# Substitutions in a nanobody against a DksA/TraR zinc finger protein

A glutamate beside one of the zinc finger cysteines stood out at this site, gripped by the backbone of the starting nanobody's CDR2 loop. The target was a DksA/TraR C4-type zinc finger domain-containing protein from Rheinheimera. All structures and binding effects here are computed predictions, not experimental findings.

Target: MSITPQIVAKQRLVAELSELEQQIKAELRSEQHQLGTELLMVLEQHLVSFWPDLTKGRLYWPLQKSMSRLEAVLAALSQLDLNMYGICADCEKNIEPERLLHDPATQRCSRCQSLFK

Starting nanobody: QVQLVESGGGLVQPGGSLRLSCAASGFTLSHYLTAWFRQAPGKEREGVSWLFKKSGRTTYVDSVKDRFTISRHNANNTVYLQMNMLKPEDTAIYYCAAAKGRGRLSLPPTYLYWGQGTQVTVSS

In silico complex, binder last:
Amino acid sequence: MSITPQIVAKQRLVAELSELEQQIKAELRSEQHQLGTELLMVLEQHLVSFWPDLTKGRLYWPLQKSMSRLEAVLAALSQLDLNMYGICADCEKNIEPERLLHDPATQRCSRCQSLFK
Amino acid sequence: QVQLVESGGGLVQPGGSLRLSCAASGFTLSHYLTAWFRQAPGKEREGVSWLFKKSGRTTYVDSVKDRFTISRHNANNTVYLQMNMLKPEDTAIYYCAAAKGRGRLSLPPTYLYWGQGTQVTVSS
Repeated sequence: MSITPQIVAKQRLVAELSELEQQIKAELRSEQHQLGTELLMVLEQHLVSFWPDLTKGRLYWPLQKSMSRLEAVLAALSQLDLNMYGICADCEKNIEPERLLHDPATQRCSRCQSLFK
Repeated sequence: QVQLVESGGGLVQPGGSLRLSCAASGFTLSHYLTAWFRQAPGKEREGVSWLFKKSGRTTYVDSVKDRFTISRHNANNTVYLQMNMLKPEDTAIYYCAAAKGRGRLSLPPTYLYWGQGTQVTVSS
């Protein structure tokens, strides 16, 4: 196997990051309200890694899901860069490999996820 | 009152060593992921070392790996950064920070609590 699981996970996360960036921009461009136009102008002046923080307090319900997913993807990419990928955020044990295979942005093992609800 | 206070900074020659301390009051450090950040003049604040809250795992950016060691002494609620083989590029204000252990750990907004910083200057 010439491709490791972490390389594949990183490729998937980078691809999803690009898709989320375009999806969020498209959602804001389709808004007929001044709020959507103003938020888009703010986001386009900053790196995508800061977008979840920039929208805190401004985020209305339609973007909440997209921003939550963006934050998870960014967290996983940061963890790959820091050699901390696949470690549960709560108990700090290894996340099950099948969970990471299913969703490379997974932040919790199955046990801790069930307690988080 | 929650507080983080750094100490141990100073002026040192290249190749020298310093040990930074970060004492916490008002909360228990071992319940948080702790990190050291640094900010050189004209640059953005960057993370350099991290200590996990439960496992005690540590990680470092490549530029300080094998020269810096983060550790925690629970009895005095203090986290340390032992800095060896210091270089002029290590010159910065060093900050300790605490987070609940989730998110984008290299980014300052992830952290709930910050110290005021301690200056480290490495020059001949």

Each variant was compared with the parent sequence, meaning the best design so far. Numbering is sequential along each chain, and residues belong to the nanobody unless labelled as the target's.

## 1. Arg102Ala + Thr110Ser

With these CDR3 substitutions applied, predicted binding was enhanced, and both were carried forward. Arg102 had sat near target Arg108, so alanine plausibly relieved charge repulsion. The neighbouring Gly103 backbone gained hydrogen bonds to target Ser78 and Gln79. Position 110 made no lasting contact either way, though its contribution was not isolated.

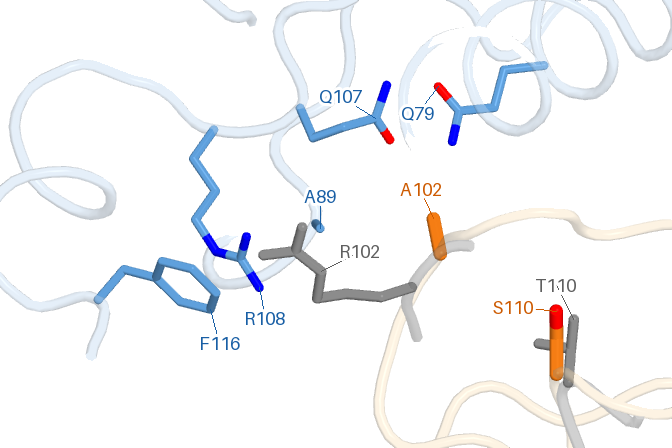
Arg102Ala + Thr110Ser near target Gln79, Ala89 and Arg108, with old side chains gray, new ones orange and target residues blue. These views use one predicted model apiece and draw its polar contacts as dashes; the text follows the consensus of the predictions, so the two can differ.

## 2. Lys54Met + Arg57Lys

The computed verdict on this CDR2 pair was neutral, so the parent sequence stayed. Met54 kept the backbone hydrogen bond to target Glu92, which needs no particular side chain. Lys57 only grazed target Met84, where arginine had rested.

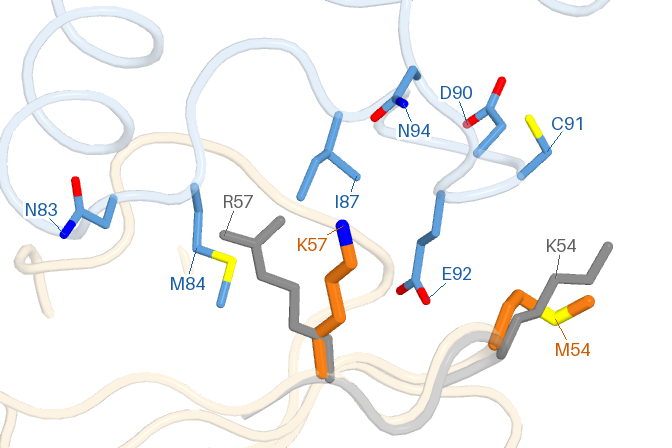
Lys54Met + Arg57Lys near target Met84 and Glu92.

## 3. Gly103Ser + Leu105Gly

Relative to the parent sequence, this variant was predicted to bind worse. Removing Leu105's side chain gave up packing against target Gln79, Leu82 and Met84, while Ser103 lacked glycine's backbone hydrogen bonds. Arg104, between them, lost its salt bridge to target Asp53, suggesting that the whole segment had loosened.

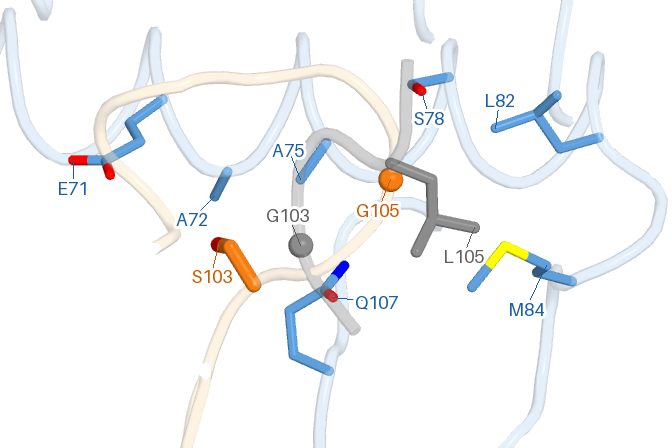
Gly103Ser + Leu105Gly near target Ser78, Leu82 and Met84.

## 4. Ala102Tyr + Arg104Glu

With this pair in place, modelled binding was reduced. Arg104 had formed salt bridges with target Asp53 and Glu71 and a hydrogen bond to the target's Ser49 backbone. Glutamate lost these and presumably suited the acidic patch poorly. Tyr102's packing against target Ala89 and Gln107 did not compensate.

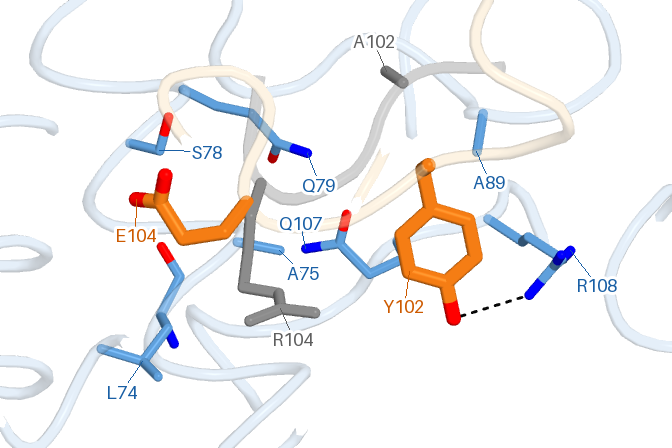
Ala102Tyr + Arg104Glu near target Ser78, Ala89 and Gln107.

## 5. Arg104Trp + Ser106Gly

The prediction here was strongly destabilizing for binding. Tryptophan lay against target Glu71 and Ala75 but had no charge to sustain arginine's salt bridges. Gly106 gained a backbone hydrogen bond to target Ser78, while Gly103 lost its own.

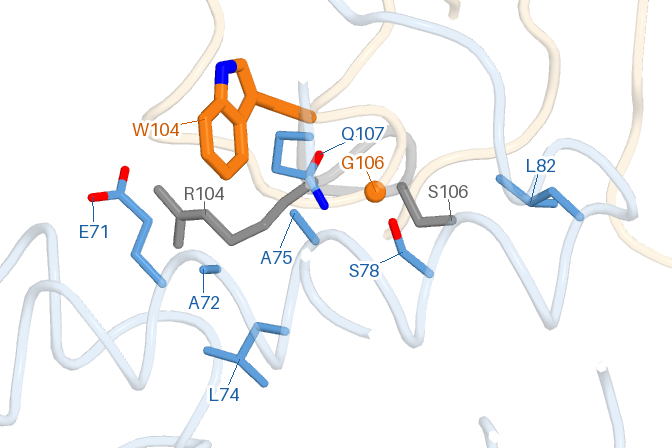
Arg104Trp + Ser106Gly near target Glu71, Ala75 and Ser78.

## 6. Trp50Val + Ala102Arg

Against the parent sequence, this variant was predicted to bind worse. Val50 still touched target Leu82, but Arg102 again put positive charge beside target Arg108. The nanobody shifted and Gly103's hydrogen bonds disappeared, consistent with repulsion, although the smaller residue at 50 may have contributed.

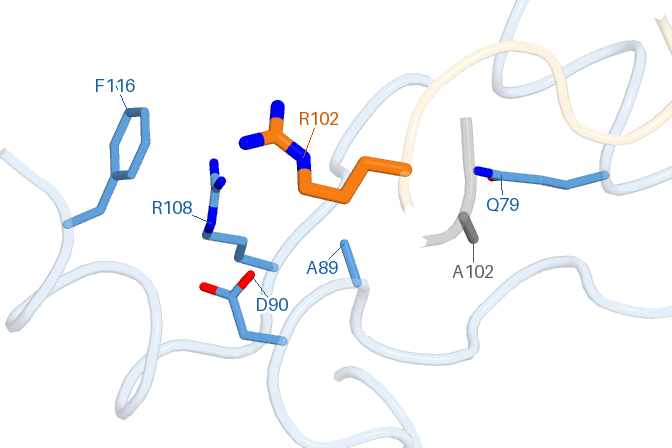
Ala102Arg near target Ala89 and Arg108.

## 7. Ser55Gly + Arg57Ser

With both side chains shortened, expected binding fell. Gly55 retained the backbone hydrogen bond to target Glu92 but lacked the hydroxyl that had also bonded to it. Ser57 scarcely reached target Met84, so both changes may have contributed to the predicted loss.

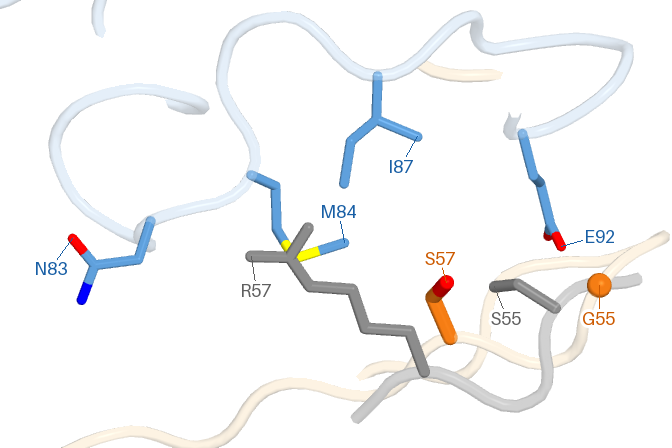
Ser55Gly + Arg57Ser near target Met84 and Glu92.

## 8. Phe52Tyr + Gly101Thr

The computed verdict was stabilizing for binding, and this became the parent sequence. Tyr52 preserved phenylalanine's contacts with target Met84, Ile87 and Glu92. Thr101 settled against target Ala89, which glycine had only brushed. That added packing may explain the gain despite Leu105 leaving target Met84, but neither substitution was tested alone.

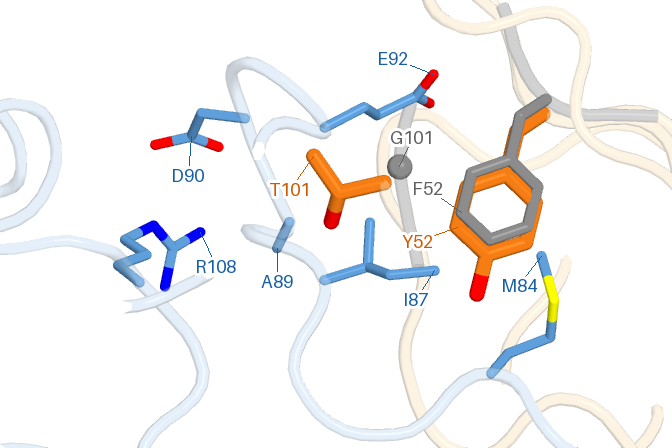
Phe52Tyr + Gly101Thr near target Met84, Ile87, Ala89 and Glu92.

## 9. Tyr52Leu + Arg104Met

Relative to the new parent sequence, predicted binding was far worse. Methionine, long but uncharged, touched target Glu71 and Ala75 without replacing arginine's salt bridges or hydrogen bond. Leu52 also lost the ring's contact with target Ile87.

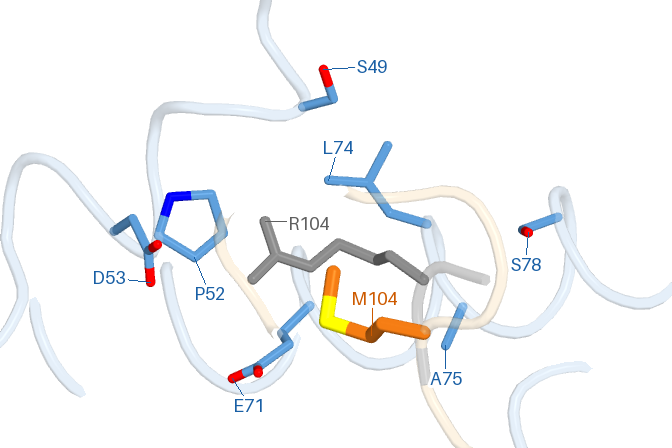
Arg104Met near target Asp53, Glu71 and Ala75.

## 10. Lys54Leu + Pro109Ser

With these substitutions, modelled binding was maintained, and neither was kept. Leu54 reproduced lysine's contacts with target Cys91 and Glu92, suggesting that the charge was dispensable. Ser109 traded proline's packing against target Phe50 and Asp53 for a hydrogen bond to that aspartate.

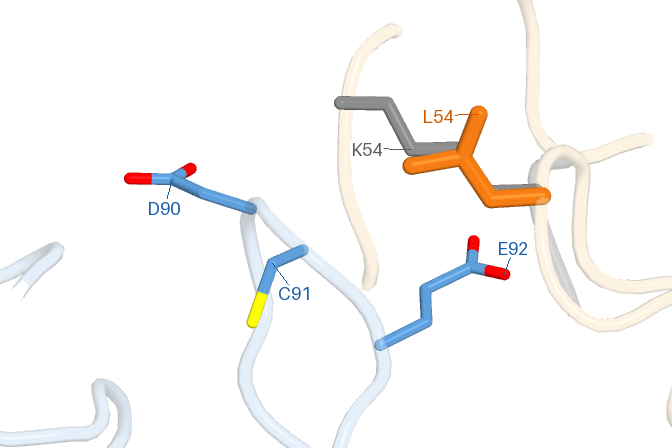
Lys54Leu near target Cys91 and Glu92.

## 11. Trp50Phe + Ala102Gln

This change was predicted to destabilize binding. Phe50 still met target Leu82, and Gln102 gained a hydrogen bond to the target's Ile87 backbone. However, backbone bonding to target Ser78 moved from Gly103 and Leu105 to Arg104 and Ser106, perhaps a less favorable seating of CDR3.

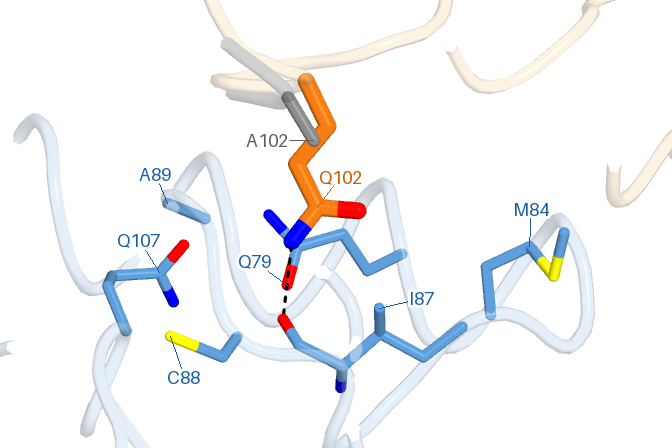
Ala102Gln near target Gln79 and Ile87.

## 12. Lys54Tyr + Leu105His

Compared with the parent sequence, weaker binding was expected. Tyr54 kept lysine's contacts, whereas the more polar His105 hydrogen-bonded to target Ser78 and gave up leucine's hydrophobic contact with target Leu82. The nanobody repositioned, and Tyr52 and Arg57 came off target Ile87.

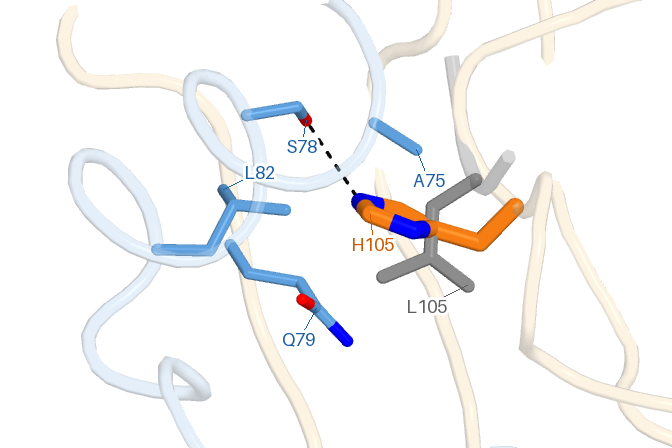
Leu105His near target Ser78 and Leu82, with the old binder overlaid on the new pose.

## 13. Tyr52Phe + Arg104Gly

With this pair applied, predicted binding dropped. Glycine left nothing to pair with target Asp53 and Glu71, and Phe52 lost contact with target Ile87. New backbone hydrogen bonds from Ala102 to target Gln79 and Ala89 apparently could not make up the difference.

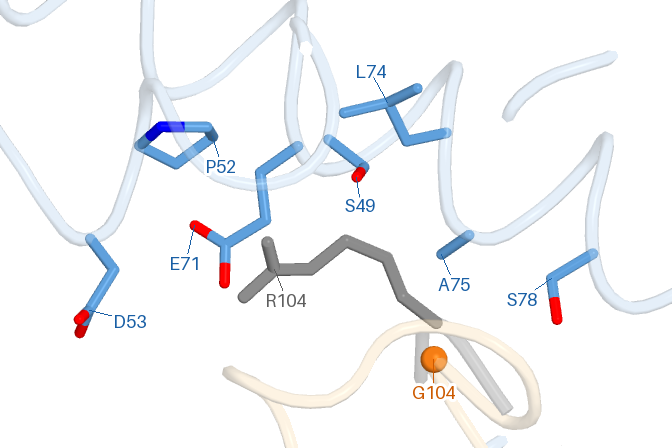
Arg104Gly near target Asp53 and Glu71.

## 14. Tyr52Leu + Arg57Glu

The modelled effect on binding was destabilizing. Leu52 reached the same target residues as tyrosine. Arg57 had lain across target Met84 and Ile87 and hydrogen-bonded to target Asn94, but glutamate barely engaged, possibly disfavored by nearby target Glu92.

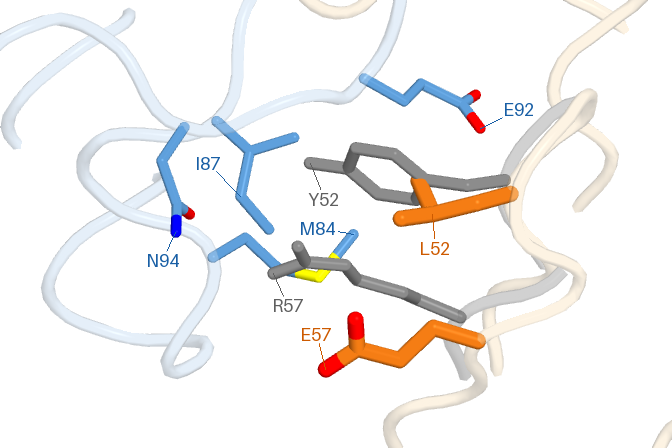
Tyr52Leu + Arg57Glu near target Ile87, Glu92 and Asn94.

## 15. Thr59Val + Ser106Ile

Relative to the parent sequence, computed binding was far worse. Valine resembles threonine in shape but lacks the hydroxyl that had bonded to the target's Leu82 backbone. Both new side chains packed against that leucine, yet Gly103 lost its bond to target Ser78 as Ile106 gained one. Extra hydrophobic contact seemed a poor exchange.

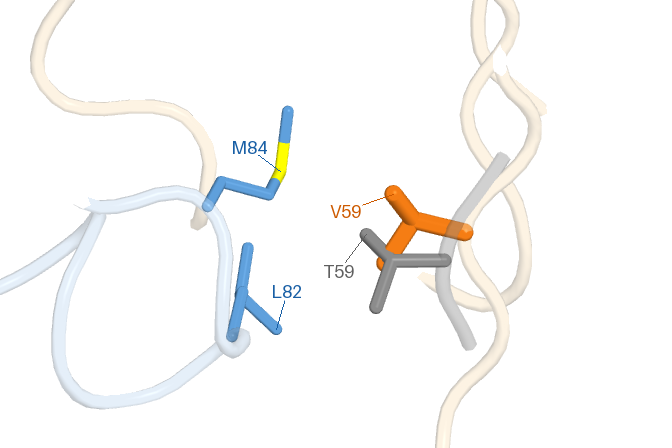
Thr59Val near target Leu82 and Met84.

## 16. Ala102Leu + Leu107Thr

With these CDR3 changes, binding was predicted to weaken. Leu102 added packing against target Ile87 and Ala89, while Arg57 lost its contact with that isoleucine. The shorter Thr107 stayed on target Phe50 but left target Ser49. Either substitution could have been responsible.

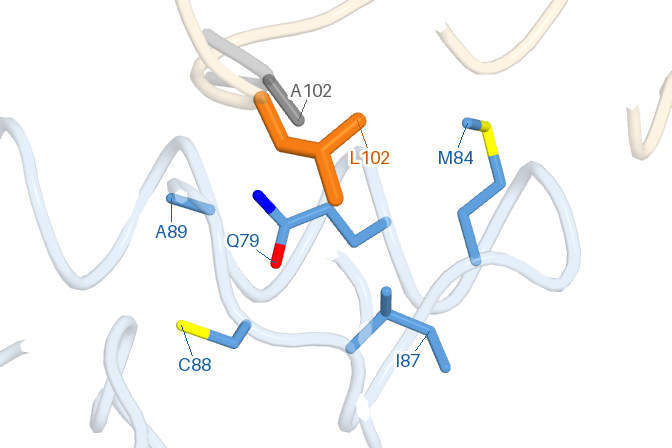
Ala102Leu near target Ile87 and Ala89.

## 17. Trp50Tyr + Gly103Val

The computed verdict was strongly destabilizing for binding. Tyr50 still contacted target Leu82, but positions 103 and 105 lost their backbone bonds to target Ser78, and Arg104 lost its bond to target Ser49. Valine, which branches close to the backbone, may have distorted the loop.

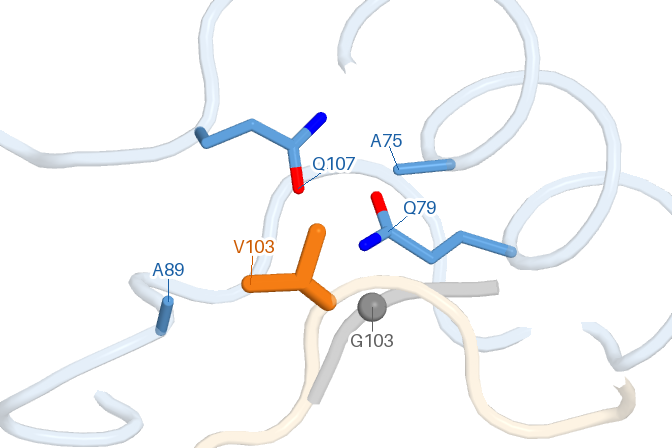
Gly103Val near target Ala75 and Gln79.

## 18. Arg57Ile + Gly103Asn

This variant was predicted to bind about as well as the parent sequence, which was retained. Asn103 preserved the backbone bonds to target Ser78 and Gln79 and added a hydrogen bond to target Glu71, perhaps because asparagine can adopt glycine-like conformations. Ile57 stayed on target Met84 but released target Ile87 and Asn94.

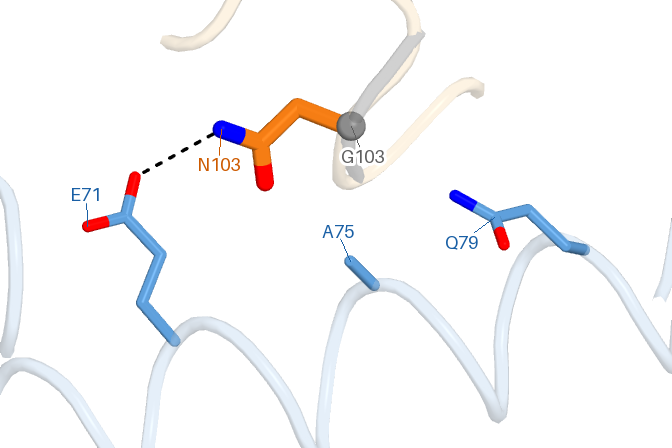
Gly103Asn near target Glu71 and Gln79.

## What the target wants from a binder

The best design was variant 8, carrying Phe52Tyr + Gly101Thr + Arg102Ala + Thr110Ser. It was predicted to bind far better than the start, with a confidently modelled interface.

Final sequence: QVQLVESGGGLVQPGGSLRLSCAASGFTLSHYLTAWFRQAPGKEREGVSWLYKKSGRTTYVDSVKDRFTISRHNANNTVYLQMNMLKPEDTAIYYCAAAKTAGRLSLPPSYLYWGQGTQVTVSS

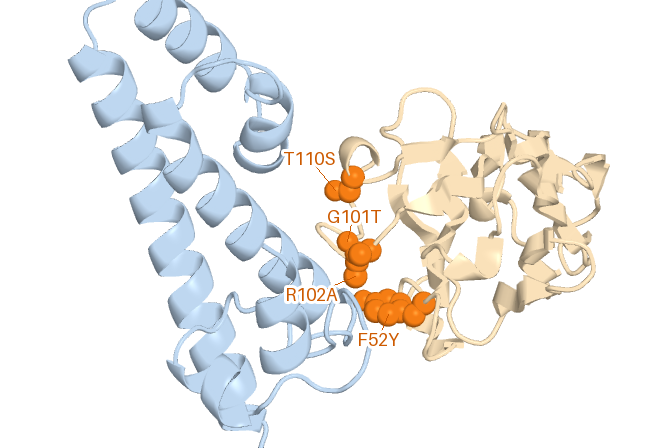
The final complex, with the target pale blue, the nanobody pale orange and substituted side chains as orange spheres.

In CDR3, the predictions favored arginine at 104, bridging target Asp53 and Glu71, and leucine at 105 against target Leu82. They also favored a small residue at 102 and a backbone at 103 that bonded to target Ser78 and Gln79, as glycine and asparagine allowed.

In CDR2, they favored tryptophan at 50, an aromatic ring at 52, hydroxyls at 55 and 59, and enough hydrocarbon at 57 to approach target Met84. Position 54 appeared tolerant, its backbone holding target Glu92 throughout.

Because substitutions came in pairs, these preferences remain inferences. The predictions argued against positive charge beside target Arg108, glutamate at 57 or 104, and any added packing that displaced CDR3's backbone hydrogen bonds.